# Redesigning a minibinder against a ribonuclease R winged-helix protein

The target is a bacterial ribonuclease R winged-helix domain-containing protein.

Target sequence: MYSEELSKALMGFFFGTTVSSAIIETLAESQTPLGIAEILASVRDIRRIQLPQSAVESSLTLLEEAGLVTEAGEGFKLTELGAELSAKLLELRTPPGK

Starting binder: SEEEEEEEEEEEEFERNMREYLKIKLEEFEEELEEIEEESESEEERELIIKMKKFARYIRENVDKYSAKELFKRQLELLQMYLQ

Backbone model:
């Protein structure tokens, strides 16, 4: 429906500016739901940023409201929509032909 | 306490860094959208791009007025325009 160029521009912007993209990557790579402490440690490591735990909590709340993340037991996991977004983002990062 | 002051300083520095970075990325994003709009053959896509450019500009012009939580929410709203 929309051009690939628009998708790439939006995804490049979103990945370049948000903590939420690191949360999505962390959850996509996990085999099990993750608690807030595990997510915080991963985001701090991926982004090399000493962000406060409250920033992760706020991001998770907004991701839940957007339908991208859901609670599962004592942790969080991607929804089907969140997993689809993650897969598209991975495709944009992978060079063509590899 | 000194620990509370260090945490407050870290949060303030984080917010300043994120705001400056966001302004730069929004300007770059707006420029990319303008190029895509000019070459687009889809009226539906151009209409979406126009809305996204206006919203991105609004965020950029008001970055210092929003809290970090509000700025994140605005960025998700841009994404949701596309993910409809």
């Amino acid at each position: 429906m929309y051009s690939e160029e628009l998708s790439k521009a939006l995804m490049g912007f979103f990945f370049g500016t948000t903590v939420s993209s690191a949360i999505i990557e962390t959850l996509a790579e996990s085999q099990t739901p993750l608690g807030i402490a595990e997510i915080l440690a991963s985001v701090r490591d991926i982004r090399r940023i000493q962000l406060p735990q409250s920033a992760v909590e706020s991001s998770l709340t907004l991701l839940e409201e957007a339908g991208l993340v859901t609670e599962a037991g004592e942790g969080f996991k991607l929804t089907e929509l969140g997993a689809e977004l993650s897969a598209k983002l991975l495709e944009l990062r992978t060079p063509p032909g590899k | 306490s000194e620990e509370e002051e260090e945490e407050e300083e870290e949060e303030e520095e984080f917010e300043r860094n994120m705001r400056e970075y966001l302004k730069i990325k929004l300007e770059e994003f707006e420029e990319e959208l303008e190029e895509i709009e000019e070459e687009s053959e889809s009226e539906e896509e151009r209409e979406l791009i126009i809305k996204m450019k206006k919203f991105a500009r609004y965020i950029r012009e008001n970055v210092d007025k929003y809290s970090a939580k509000e700025l994140f929410k605005r960025q998700l709203e841009l994404l949701q325009m596309y993910l409809q």

All structures and binding effects described here come from a prediction model, not from laboratory tests.

## Round 1: E10F and E44K

The E10F/E44K variant gives a gain in predicted affinity. In the binder's first helix, E10 has no steady partner, whereas F10 lies against target Q50, L51 and P52. An aromatic ring can cover this loop's leucine and proline as a charged glutamate cannot, which plausibly explains the gain. Position 44, in the second helix, only grazes target Y2 with either side chain. Neither substitution is tested alone, and both enter the running best.

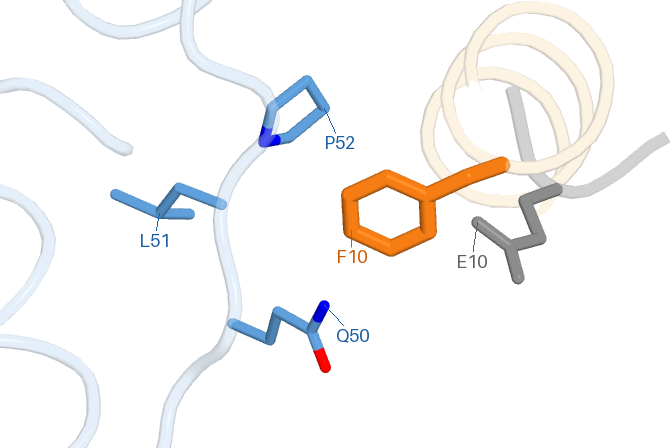
E10F beside target Q50, L51 and P52, with the old side chain gray, the new one orange and target residues blue. These views use one predicted model apiece and draw its polar contacts as dashes; the text follows the consensus of the predictions, so the two can differ.

## Round 2: E7Y and L26F

Under E7Y and L26F, the predicted affinity moves sharply downward. The model cannot place this variant reliably, so only the old contacts offer clues. Both positions are in the first helix, where E7 brushes target P52 and Q53, and L26 rests against target F13. A larger ring at 26 may crowd that phenylalanine, though Y7 could also be responsible. Neither substitution is kept.

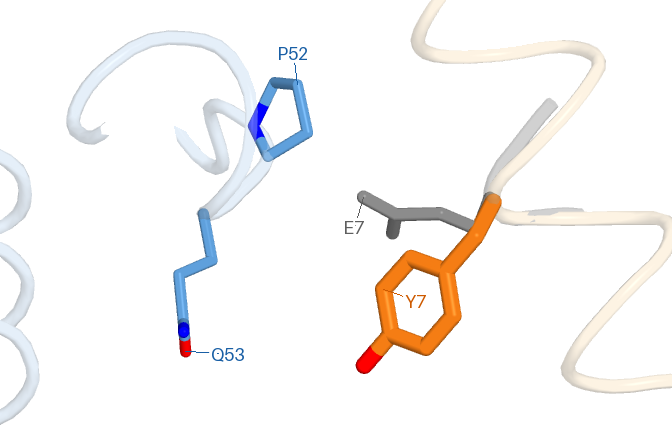
E7Y with target P52 and Q53.

## Round 3: E7M, Y21S and F72H

According to the prediction, the E7M/Y21S/F72H variant binds about as well as the running best. M7 finds no steady partner, and the short S21 gives up tyrosine's hydrogen bond to the backbone of target G16 and its contact with T17. In the third helix, F72 touches target V19, A55, S58 and S59, while H72 meets L62 instead. Shedding these contacts costs little overall, which suggests that neither original aromatic is essential. The running best stays.

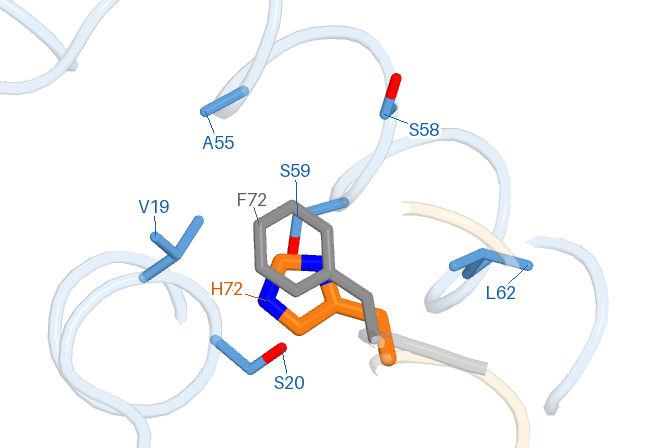
F72H among target V19, S20, A55, S58, S59 and L62.

## Round 4: L26A and L79N

With L26A and L79N, predicted binding deteriorates greatly relative to the running best. No dependable complex emerges. Binder L26 lies against target F13, and L79, in the third helix, sits among target L10, M11, F14 and L85. Alanine probably leaves a gap, while asparagine would bring a polar amide into greasy surroundings, where its hydrogen bonds are hard to satisfy. Both leucines are retained.

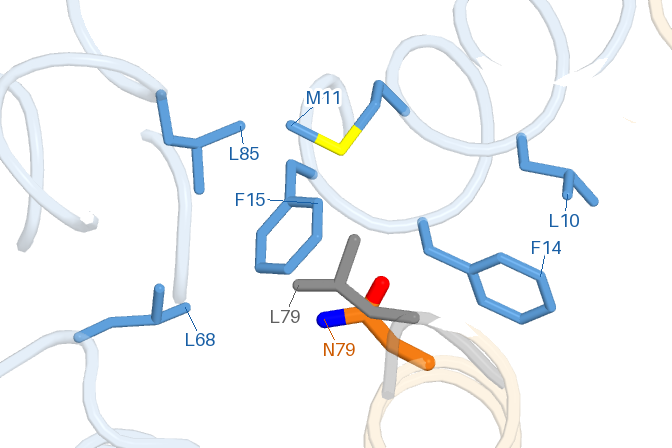
L79N with target L10, M11, F14, F15, L68 and L85.

## Round 5: L33S and L79Y

The L33S/L79Y variant shows a large loss in predicted affinity. Its position on the target is uncertain. Binder L33 only skims target L6, but serine there could weaken the binder's own hydrophobic core. Tyrosine at 79 may be too bulky, or its hydroxyl too polar, for the patch that leucine fills. Together with round 4, this hints that the site prefers a medium-sized nonpolar residue. The pair is discarded.

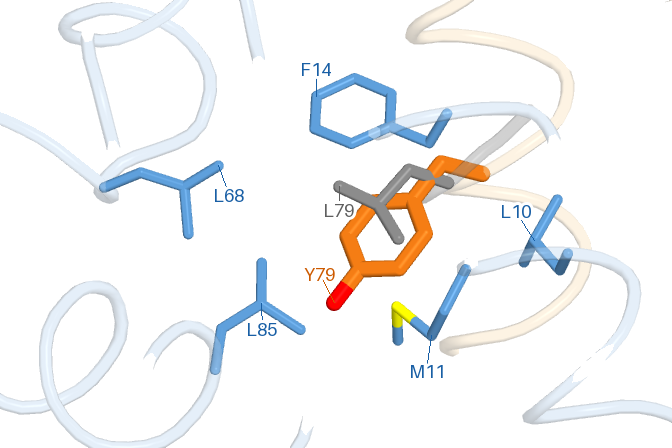
L79Y with target L10, M11, F14, L68 and L85.

## Round 6: F10V, F29I and L33W

Under F10V, F29I and L33W, the computed affinity falls steeply. The prediction settles on no trustworthy arrangement. Binder F10 covers the target's Q50–P52 loop, and F29 covers target A9, L10 and F13. Valine and isoleucine offer less surface and, being branched close to the backbone, suit a helix less well. Tryptophan at 33 adds bulk near target L6. Any of these could contribute, and none is carried forward.

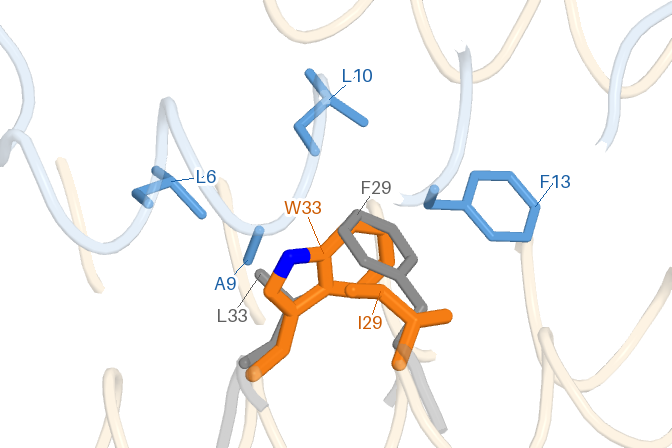
F29I and L33W with target L6, A9, L10 and F13.

## Round 7: M18R, Y21R and F72D

The M18R/Y21R/F72D variant is predicted to bind better than the running best. Binder R18 just reaches target V19, where methionine has no steady contact. R21 preserves the hydrogen bond to the backbone of target G16 but lets go of T17. D72 trades phenylalanine's packing for glancing contact with target V19, S20, S59 and L62.

These contacts do not explain the gain. The target is acidic overall, so the arginines may help electrostatically, and aspartate may suit the nearby serines. All three substitutions join the running best.

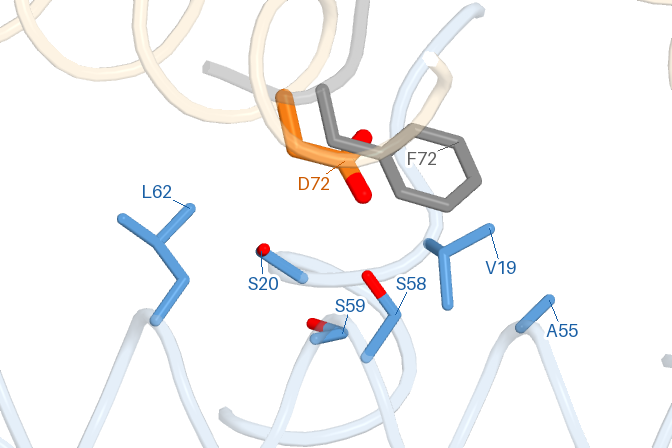
F72D among target V19, S20, A55, S58, S59 and L62.

## Round 8: A68I and Q75P

For A68I with Q75P, predicted binding improves greatly over the running best. In the third helix, I68 comes lightly against target A55 and S58, where alanine has no steady contact. P75 keeps glutamine's packing with target F13 and T18 but loses its hydrogen bond to T17.

Nearby, binder D72 now rests against target T18 and gains a hydrogen bond to the backbone of V19, while binder R18 settles against V19. Proline lacks a backbone NH and often bends a helix, so it may help position the aspartate, although its effect cannot be separated from that of I68. Both are carried forward.

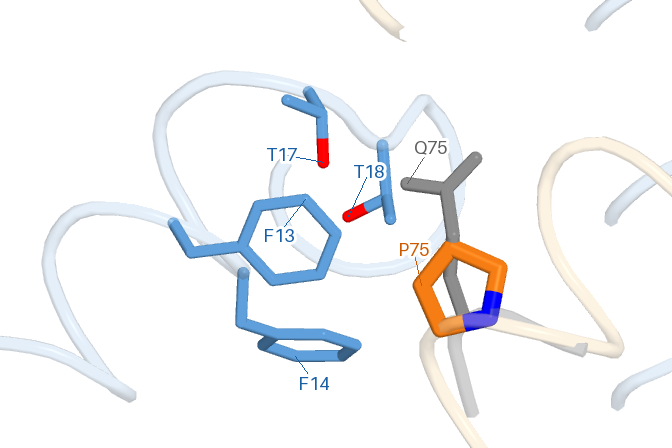
Q75P with target F13, F14, T17 and T18.

## Round 9: F10L, R18K and E45K

The F10L/R18K/E45K variant brings a large loss in predicted affinity. Binder L10 still meets target Q50 and P52 but misses L51. K18 exchanges packing with target V19 for a hydrogen bond to the backbone of T17.

In the second helix, E45 lies against target Y2 and L6 and hydrogen-bonds to both the backbone and side chain of S3. K45 retains only the side-chain bond. A carboxylate can accept a bond from a backbone NH and lysine's amine cannot, so the charge reversal is a plausible cause. None of the three is kept.

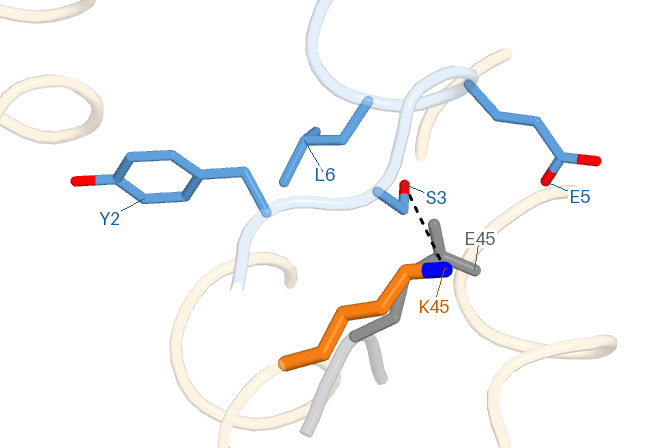
E45K with target Y2, S3, E5 and L6.

## Round 10: E15M and D72T

Under E15M and D72T, the modelled affinity drops a long way. M15 loses glutamate's faint contact with target A55. In the running best, binder D72 nestles against target T18, V19 and S20, hydrogen-bonding to the backbone of V19 and S20 and to the S20 side chain. T72 turns to target S59 and L62 instead, and the salt bridge between binder K69 and target E65 disappears. Threonine's hydroxyl seems a poor replacement for the carboxylate, and the running best stands.

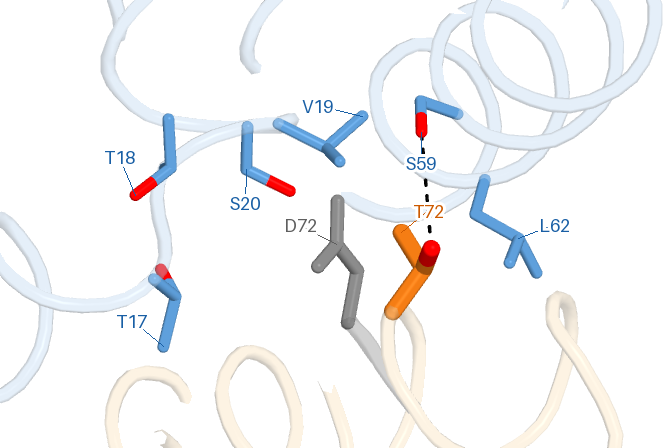
D72T with target T17, T18, V19, S20, S59 and L62.

## Round 11: F14Y and P75Q

According to the prediction, the F14Y/P75Q variant binds far worse than the running best. Binder F14 lies against target L51 and P52, whereas Y14 only brushes A55, perhaps because its hydroxyl fits that nonpolar surface badly. Restoring Q75 recovers the hydrogen bond to target T17, but binder D72 loses contact with T18. This fits a positioning role for proline without isolating it. Both substitutions are dropped.

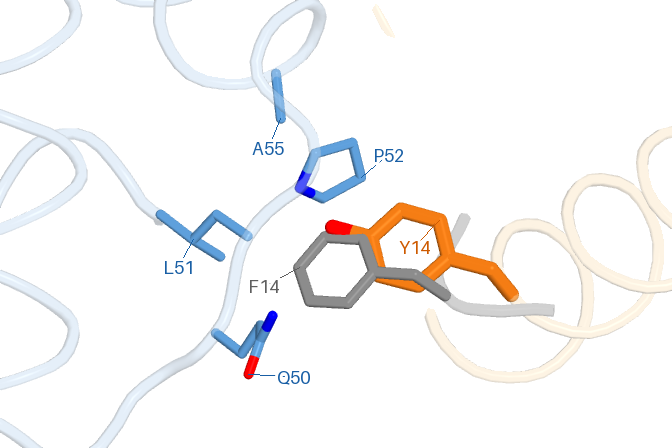
F14Y with target Q50, L51, P52 and A55.

## Round 12: F10H and K73L

With F10H and K73L, computed binding deteriorates severely. Binder H10 leaves target L51 and P52 and merely grazes Q50. Position 73, in the third helix, touches target L62 as either lysine or leucine. The smaller, more polar ring at 10 is therefore the likelier cause, in line with the losses that accompany valine and leucine there. The running best is unchanged.

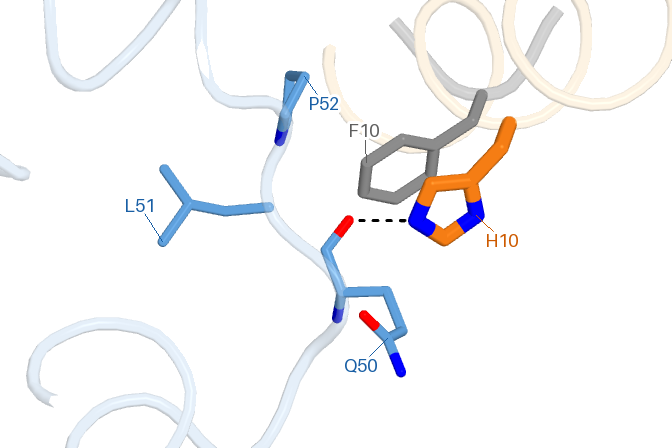
F10H with target Q50, L51 and P52.

## Round 13: E45M, K73W and Y82T

The E45M/K73W/Y82T variant shows a steep loss in predicted affinity. The model finds no convincing way to dock it. Methionine cannot reproduce E45's hydrogen bonds to target S3, and tryptophan may crowd target L62. Near the binder's C-terminus, Y82 spans target Y2, L6, S7, L10 and L92, a surface that threonine is probably too small to cover. All three are set aside.

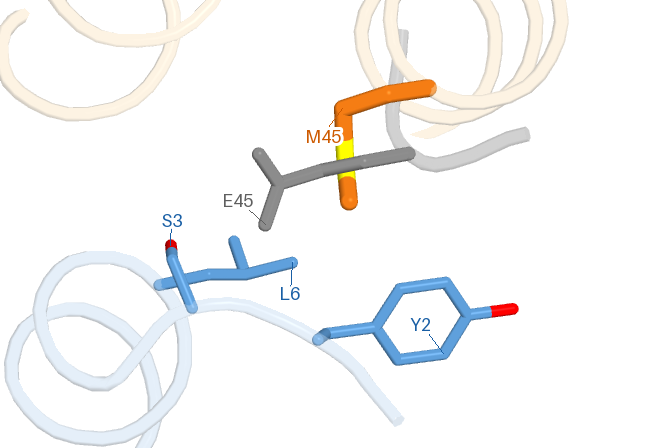
E45M with target Y2, S3 and L6, the variant laid onto the earlier design's pose.

## Round 14: F29I and L78I

Under F29I and L78I, the predicted affinity moves far downward. Binder I29 keeps target A9 and F13 but no longer reaches L10, while I78 touches target F13 just as leucine does. The contact changes look modest for such a loss. Branching near the backbone may also disturb the helices or their fit, and F29I features in the loss in round 6 too. Neither substitution is kept.

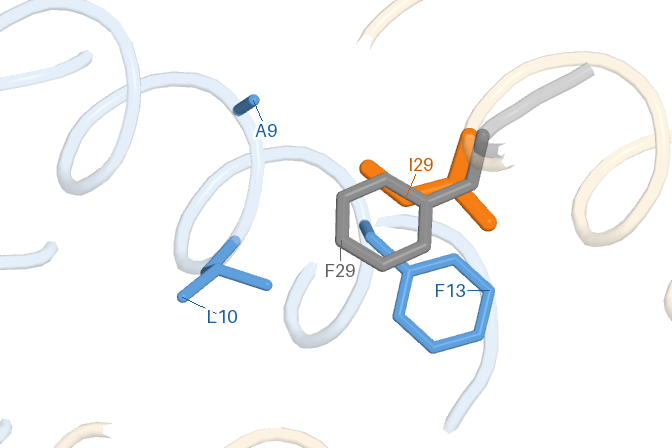
F29I with target A9, L10 and F13.

## Round 15: E15M, I49L and L76F

The E15M/I49L/L76F variant is predicted to bind much like the running best. M15 again has no steady partner, and binder L49 preserves isoleucine's contact with target L6. In the third helix, L76 meets target F14 and L68, and F76 extends this to S20, L63 and L85. The wider contact brings no net benefit, perhaps because binder R18 and E45 lose packing elsewhere. E15M seems tolerable here, which points toward D72T as the problem in round 10. The running best stays.

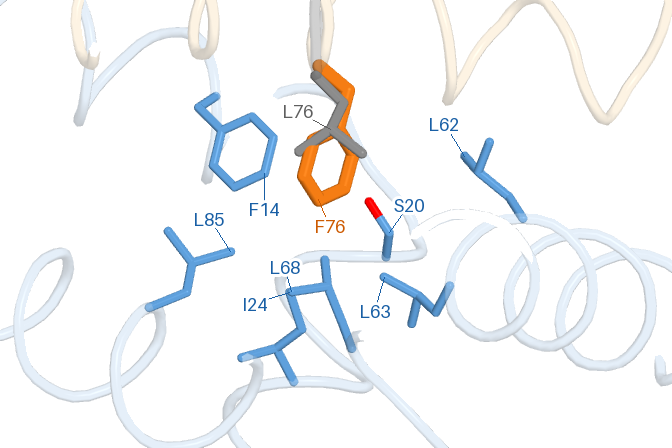
L76F among target F14, S20, I24, L62, L63, L68 and L85.

## Round 16: K44Y and L76G

For K44Y with L76G, predicted binding deteriorates greatly relative to the running best. The binder's placement becomes unreliable. Tyrosine replaces a lysine that now rests against target Y2. Glycine removes the side chain that meets target F14 and L68 and also tends to loosen a helix, making it the more likely cause. The pair is discarded.

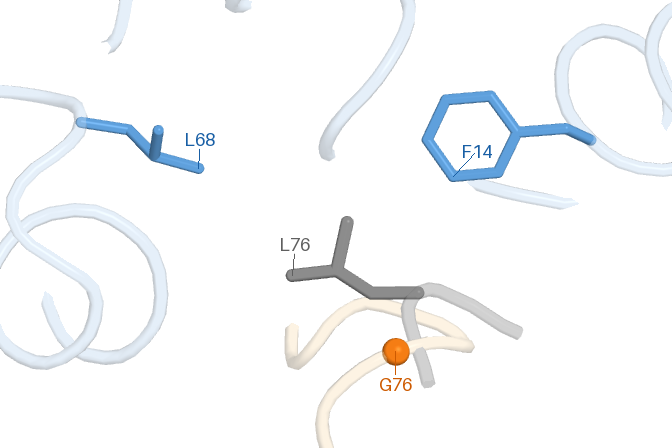
L76G with target F14 and L68, the variant laid onto the earlier design's pose.

## The final design

The best design overall comes from round 8 and carries E10F, M18R, Y21R, E44K, A68I, F72D and Q75P. It is predicted to bind far better than the starting binder, with a confidently modelled interface.

Final sequence: SEEEEEEEEFEEEFERNRRERLKIKLEEFEEELEEIEEESESEKERELIIKMKKFARYIRENVDKYSIKELDKRPLELLQMYLQ

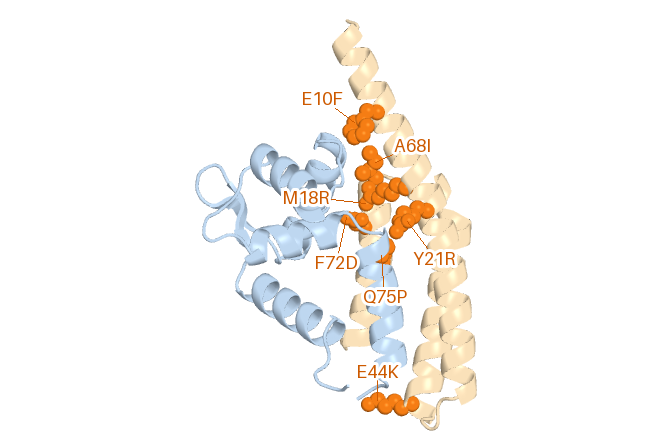
The whole final complex, with the target pale blue, the binder pale orange and side chains that differ from the start as orange spheres.

## What this target wants from a binder

Because substitutions come in groups, each preference is an inference. The predictions favor close hydrophobic cover of target L6, L10, F13 and F14, supplied chiefly by binder L26, F29, L76, L78, L79 and Y82. Leucine suits 26 and 79, large rings suit 29 and 82, and 76 accommodates leucine or phenylalanine. Around target L51 and P52, they favor phenylalanine at binder positions 10 and 14.

They also favor carboxylates that can bond to the target's backbone: binder E45 at target S3, and binder D72 at target V19 and S20, the latter accompanied by I68 and P75. Binder R18, R21 and K69 add positive charge, with K69 pairing with target E65.

The predictions disfavor shrinking the hydrophobic anchors, making them more polar, enlarging 26 or 79 to an aromatic, and replacing either carboxylate. A broader spread of contacts does not by itself ensure higher predicted affinity.